# Shaping a minibinder against a sugar epimerase

An aspartate on a surface loop marks this site on dTDP-4-dehydrorhamnose 3,5-epimerase from Alphaproteobacteria. A tryptophan and a proline follow it, and a β-strand runs nearby. All structures and binding effects here are computed rather than measured, and may be mistaken.

Target: MQVETTPIAGVLLITPRRFFDDRGYFVELYQEERYRAAGVDARFMQDNRSLSRPVYTVRGLHFQRPPFAQAKLVQVLRGSIVDVAVDIRHGSPTFGRHVAVTLSAEAGNQLYVPAGFAHGFCTLEPDTEVHYKVSAPYSREHDGGIHWADPALGIDWPAGPDRAVVSDKDRVLPRLADLGPLFHYEGGTDA

Starting binder, 63 residues: SRYKKLLEKLPEEDREEFLRDLRRLQKGSKGAKILPNPSAPPEEFLEKFREYVKGVDEWRRSR

Backbone model:
């Protein structure tokens, strides 16, 4: 299992080992003890899968407020995406910064997104299937998000904005600057 | 170094194009870009990478 850190503390790129033979391969997509040892500090309780038929389908940027905050472990079962995690932890040295990572079924790589991040993706192929584990159940009352094209974030999406396929809900999400502090960075100095 | 094996398999022209595009993507970005491991055949990886670069160029021009 390969684990790579990113410039944003807590966000991890993970490639589980695949065991190949004449039939294909076997891979452990998640194993609690090994992933916790690698820095995946979350208790996952639900698995989700999506199919996005159009290429350049955008989903996000999403989060849930405490006490329904979600850490996520994201992977691609078919196709490929640019996966984006935005740090929205108030007081974080990387607040408002993001990581943009290509995930694909071919690479077999995963992104771990801690609680306190907004998350979304843009598909790079038609009929892309994404799987992700979450650490809390869906809560409509705590569901929130940030506009995917918020200019303050500076995310370089892999398609012109007129080519992106975006839900009505996601098209009207607020900008980061219009949100109050929802998450607090715990790595600060105690006085 | 994550691209070392890919670069060794490519013709010099393709290597130089990839490195120029990679530098341009990283220089213009406010976020970290982590491209996939290039374990796919070099030609297939380059085709997908070029399409990715084209898409980002379109996005940047529209901002």
């Amino acid at each position: 299992m390969q684990v790579e850190t990113t410039p944003i503390a807590g966000v991890l790129l993970i490639t589980p080992r695949r065991f190949f033979d004449d039939r294909g391969y076997f891979v452990e997509l998640y194993q609690e003890e090994r992933y916790r040892a690698a820095g995946v500090d979350a208790r996952f309780m639900q698995d989700n899968r999506s199919l996005s038929r159009p290429v350049y389908t955008v989903r996000g940027l999403h989060f849930q407020r405490p006490p329904f905050a979600q850490a996520k472990l994201v992977q691609v079962l078919r196709g490929s995406i640019v996966d984006v995690a935005v740090d929205i932890r108030h007081g974080s040295p990387t607040f408002g910064r993001h990581v943009a990572v290509t995930l694909s079924a071919e690479a077999g790589n995963q992104l771990y997104v801690p609680a306190g991040f907004a998350h979304g993706f843009c598909t790079l192929e038609p009929d892309t299937e994404v799987h992700y584990k979450v650490s809390a159940p869906y809560s409509r009352e705590h569901d929130g998000g940030i506009h995917w094209a918020d200019p303050a974030l500076g995310i370089d999406w892999p398609a012109g904005p007129d080519r992106a396929v975006v839900s009505d809900k996601d098209r009207v999400l607020p900008r980061l600057a219009d949100l109050g502090p929802l998450f607090h960075y715990e790595g600060g100095t105690d006085a | 170094s994550r691209y070392k094996k890919l670069l060794e398999k490519l013709p010099e022209e393709d290597r130089e194009e990839f490195l120029r595009d990679l530098r341009r993507l990283q220089k213009g970005s406010k976020g970290a870009k982590i491209l996939p491991n290039p374990s796919a055949p070099p030609e297939e990886f380059l085709e997908k990478f070029r399409e990715y670069v084209k898409g980002v160029d379109e996005w940047r021009r529209s901002r």

The aspartate is target D156. The binder's third helix lies against its loop, while binder A32 and I34 pair with the target strand spanning H98 to T102. Substitutions always refer to the binder, and each variant is compared with the parent, the best design so far.

## 1. Is G31Y+E58D likely to hurt the interaction?

Prediction: Yes, badly, and no reliable pose emerges. In the parent, G31 grazes target H98 and E58 forms a salt bridge with target R163. Tyrosine may crowd the strand, or the shorter aspartate may fall short; the pair cannot separate these explanations.

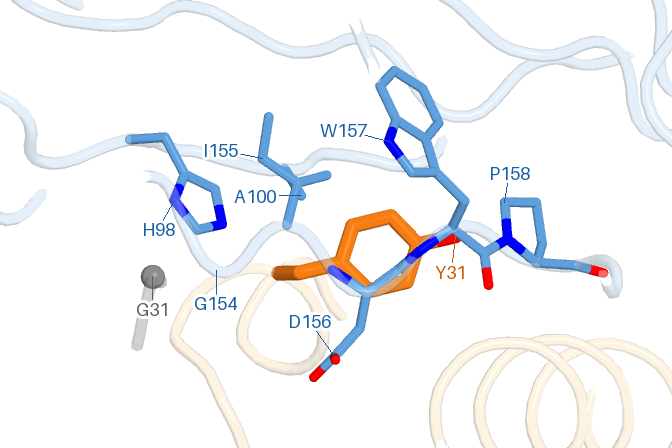
G31Y on the parent's pose near target H98 and D156, with the old side chain gray, the new one orange and target residues blue. The close-ups each come from a single predicted structure, whose polar contacts are dashed; the discussion ignores those that don't recur across predictions.

## 2. How does K33Y+L35I fare against the parent?

Prediction: It fares better and becomes the parent. Position 33 trades its salt bridge to target D156 for a backbone hydrogen bond there, and now packs against target A100 as well. I35, like leucine, only brushes target T102, while binder V56 gains contact with target P158. The aromatic ring plausibly helps, though neither substitution is tested alone.

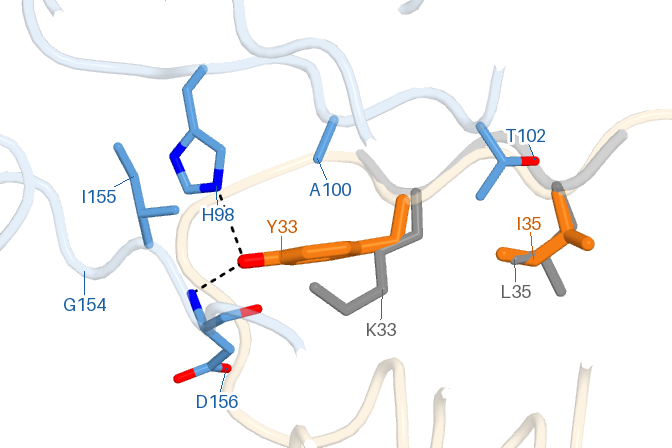
K33Y+L35I with target H98, A100, T102 and D156.

## 3. Is A40K a stronger binder than the parent?

Prediction: No, weaker. Alanine hardly reaches target E106, whereas lysine packs against it and forms a salt bridge. Binder K48 loses its own bridge to E106, so the new lysine may merely displace an existing partner.

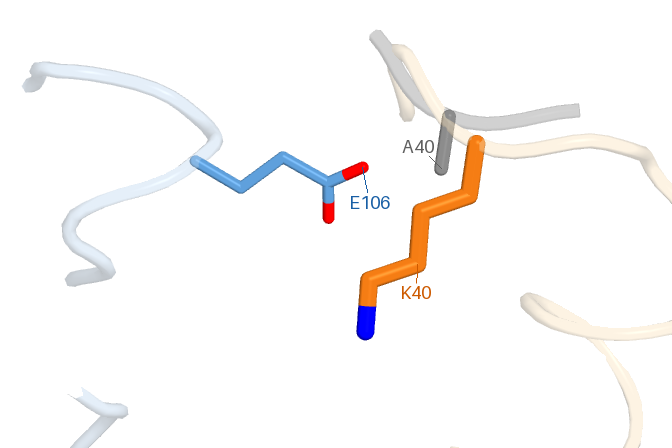
A40K beside target E106.

## 4. What does G31A+W59F do to binding?

Prediction: It weakens binding. A31 rests more closely on target H98. F59 keeps much of tryptophan's packing, but loses target P161 and the hydrogen bond to the target's I155 backbone. A smaller ring with no NH donor is a plausible cause, although G31A may contribute.

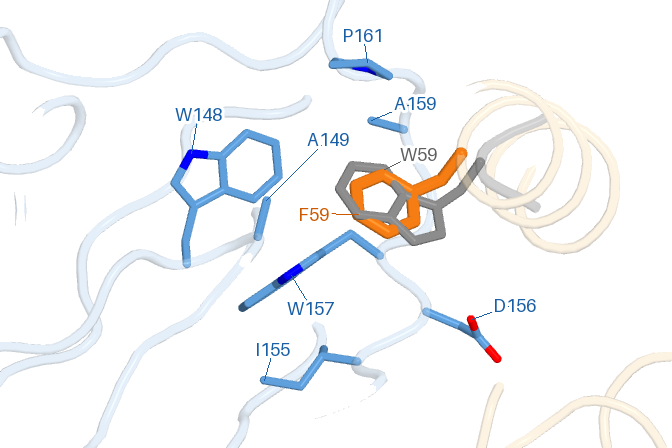
W59F among target W148, I155, W157 and P161.

## 5. Does S39G help, hurt or make no difference?

Prediction: It helps, and this variant becomes the parent. Glycine gives up serine's hydrogen bond to the backbone of target E106. In exchange, binder P38 packs against E106, Y33 against target H98, and K30 hydrogen-bonds to the target's A152 backbone. Glycine's flexibility may let the loop settle more favorably.

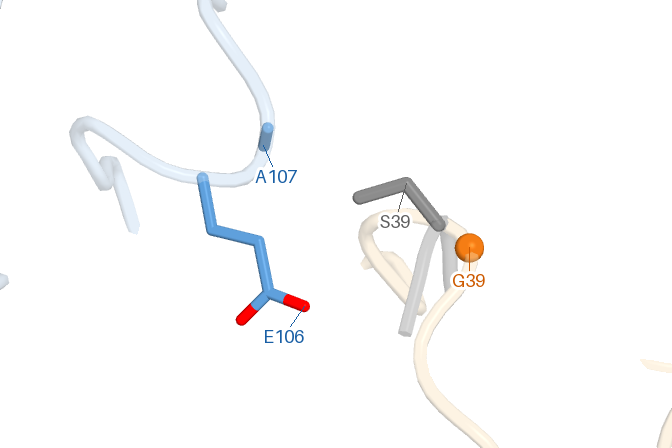
S39G near target E106 and A107.

## 6. Would P36I+E44K harm the interaction?

Prediction: No, it probably stays the same, and the parent is kept. I36 makes a backbone hydrogen bond to target T102, which proline only skims, and K44 removes a like-charge pairing with target E106. However, binder K30 loses its bond to target A152 and K48 its salt bridge, so gains and losses may cancel.

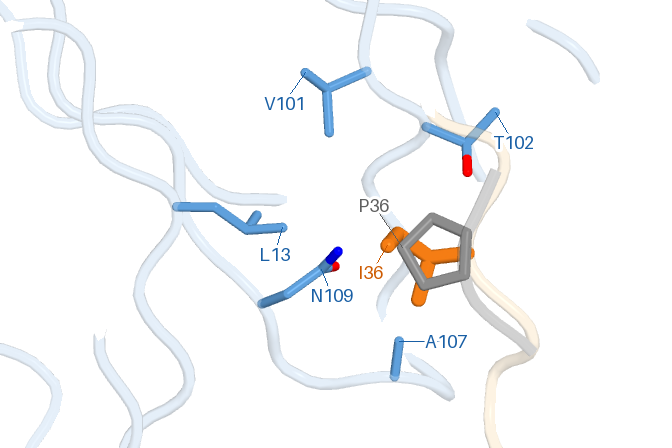
P36I with target L13, T102 and N109.

## 7. How does E44H compare with the parent?

Prediction: It fares far worse. Histidine replaces the like-charge pairing with packing and a hydrogen bond to target E106. Other contacts shift: binder K48 gains a bridge to target E125, while R2 loses target E4, Y33 its packing on H98, and P38 its packing on E106. The local gain may disturb the wider fit, but the contacts do not explain so large a drop.

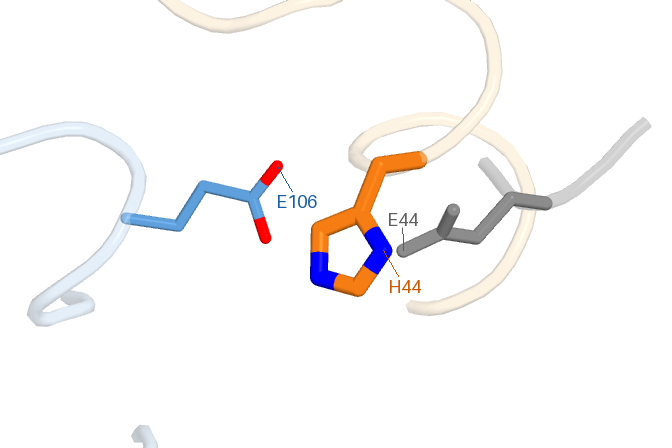
E44H beside target E106.

## 8. Does I35D+A40K bind more strongly than the parent?

Prediction: No, far more weakly, with no dependable pose. Parent I35 now packs against target T102, and A40 lies at the edge of target E106. A40K was already unfavorable in an earlier parent, and replacing a nonpolar contact with a charge may compound the damage.

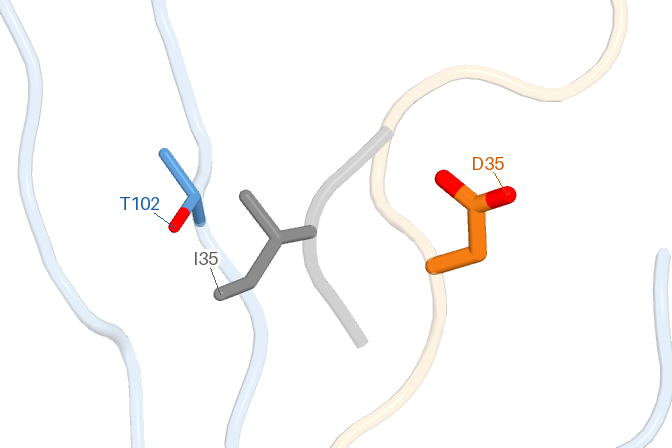
I35D beside target T102.

## 9. What effect does I34D have on binding?

Prediction: It weakens binding drastically, leaving the pose uncertain. I34 packs against target V101 and pairs its backbone with target A100 and T102. Aspartate favors strands poorly and would bring charge to a nonpolar contact, which probably undermines the pairing.

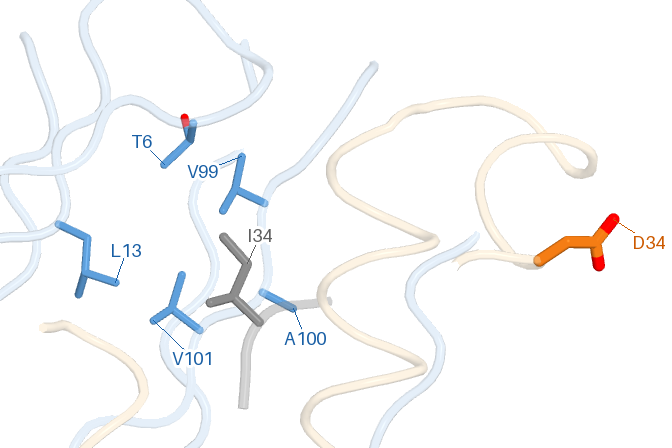
I34D on the parent's pose near target V99, A100 and V101.

## 10. Is G55D helpful, harmful or neutral?

Prediction: Very harmful; the model finds no convincing pose. G55, in the third helix, just skims the target loop from W157 to G160. Such light contact need not mean spare room, and the helix may sit close because glycine has no side chain.

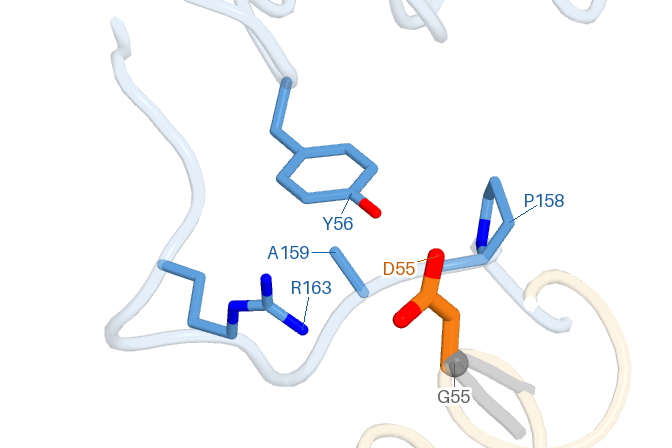
G55D on the parent's pose near target P158, A159 and R163.

## 11. Is I35M likely to hurt the interaction?

Prediction: Yes, it likely does. Methionine still packs against target T102, but binder Y33 loses its packing and hydrogen bond with target H98, and K30 its backbone bond to target R97. Branched isoleucine may hold this stretch extended better than flexible methionine does.

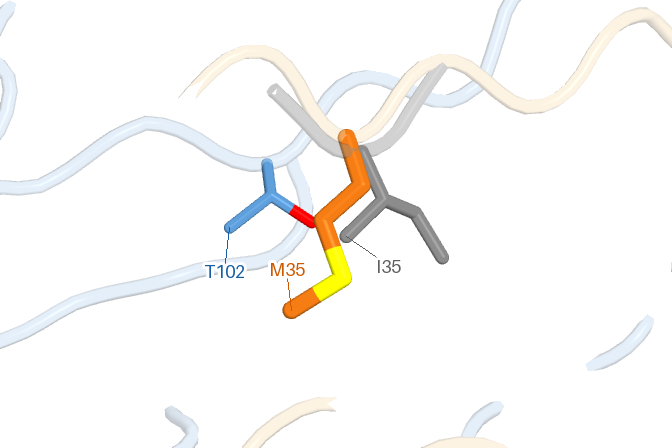
I35M beside target T102.

## 12. How does I34M+V56L fare against the parent?

Prediction: It fares far worse, and its placement is unresolved. Parent I34 lies against target V101, and V56 against target D156 and P158. Both replacements stay hydrophobic but are longer and lack β-branching, suggesting that shape matters at one or both positions.

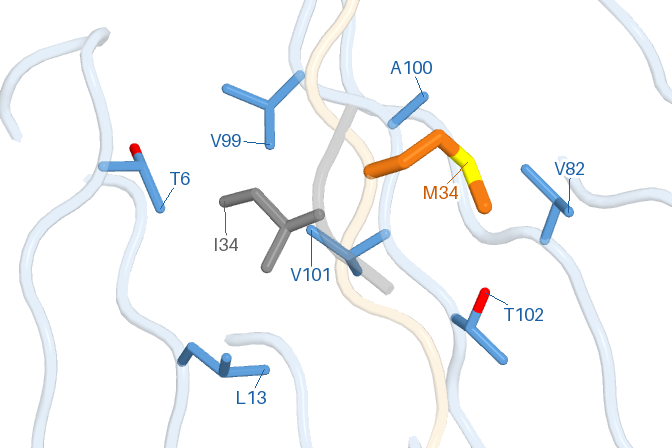
I34M with target V82, V99, V101 and T102.

## 13. Is A40H+V56L a stronger binder than the parent?

Prediction: No, much weaker. H40 makes only glancing contact with target S104 and E106. L56 keeps target D156 but loses P158, and binder K30 loses its bond to target A152. Both variants carrying V56L do poorly, which casts suspicion on leucine without isolating it.

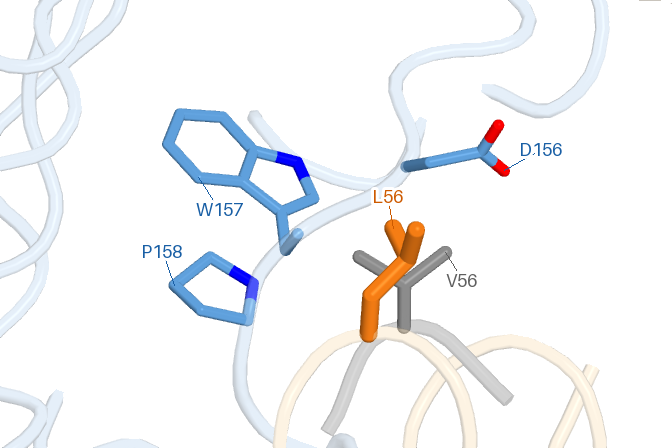
V56L with target D156, W157 and P158.

## 14. What does G55L do to binding?

Prediction: It weakens binding severely, with no trustworthy pose. Leucine adds bulk where glycine skirts target P158 and A159. Since charged and nonpolar replacements both do badly, lack of space is the likeliest explanation.

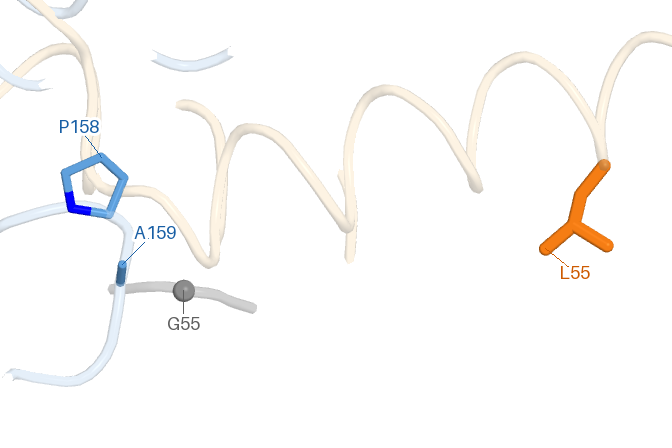
G55L on the parent's pose near target P158 and A159.

## 15. Does I35L+R60H help, hurt or make no difference?

Prediction: It hurts greatly. L35 loosens the contact with target T102, and H60 offers target D156 only a hydrogen bond where arginine packed and formed a salt bridge. Binder W59 gains target A159 and G160, while P38 loses E106. Losing the positive charge may matter, but either substitution could be responsible.

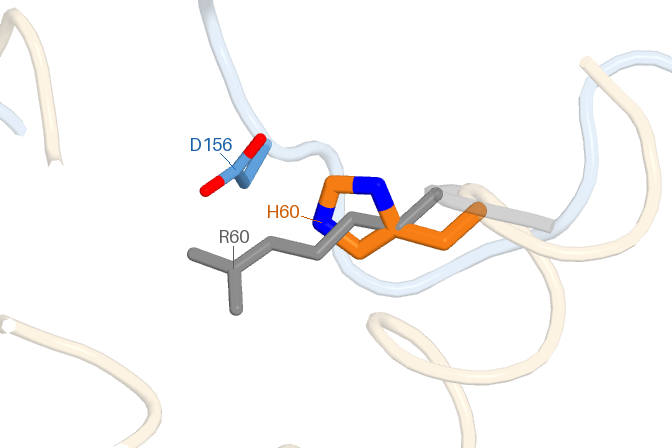
R60H beside target D156.

## 16. Would K27E harm the interaction?

Prediction: No, it probably stays the same, and the parent is kept. Neither side chain contacts the target consistently, which may explain why the charge reversal is tolerated. Binder K30 loses its backbone bond to target R97 at no clear cost.

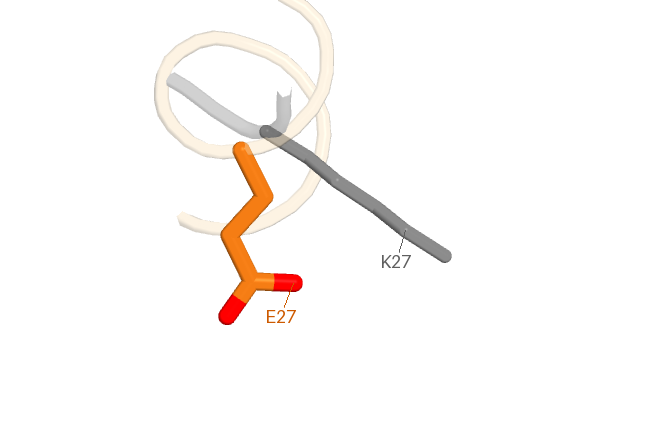
K27E, with no target residue close enough to be drawn.

## What does this target want from a binder?

The best design carries K33Y+L35I+S39G. It is predicted to bind far better than the start, with a confidently modelled interface.

Final binder: SRYKKLLEKLPEEDREEFLRDLRRLQKGSKGAYIIPNPGAPPEEFLEKFREYVKGVDEWRRSR

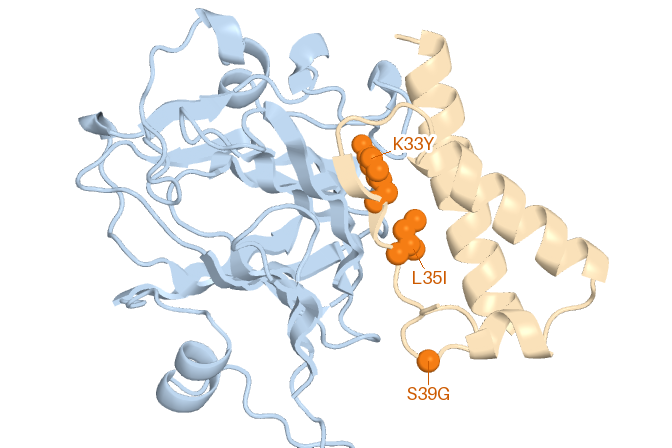
The final complex, with the target pale blue, the binder pale orange and the changed side chains as orange spheres.

The predictions favor a binder strand that pairs through A32 and I34 with target H98, A100 and T102. They favor β-branched, nonpolar side chains at binder positions 34 and 35, and glycine in the loop at 39. Tyrosine at 33, reaching target H98, A100 and D156, also appears suitable.

On the helix, they favor glycine at 55 to pass close to the target loop. Less firmly, since the substitutions came in pairs, they support compact V56 against target P158, large W59 against target W148, W157 and P161, and positive R60 beside target D156. Binder Y52 packs on target V82, L124 and P158, but is never varied.

The predictions discourage charge at binder position 34, methionine at 35, and bulk at 55 and possibly 31. They also caution against adding contacts to target E106 from binder positions 40 or 44, where a new local bond accompanies weaker predicted binding overall.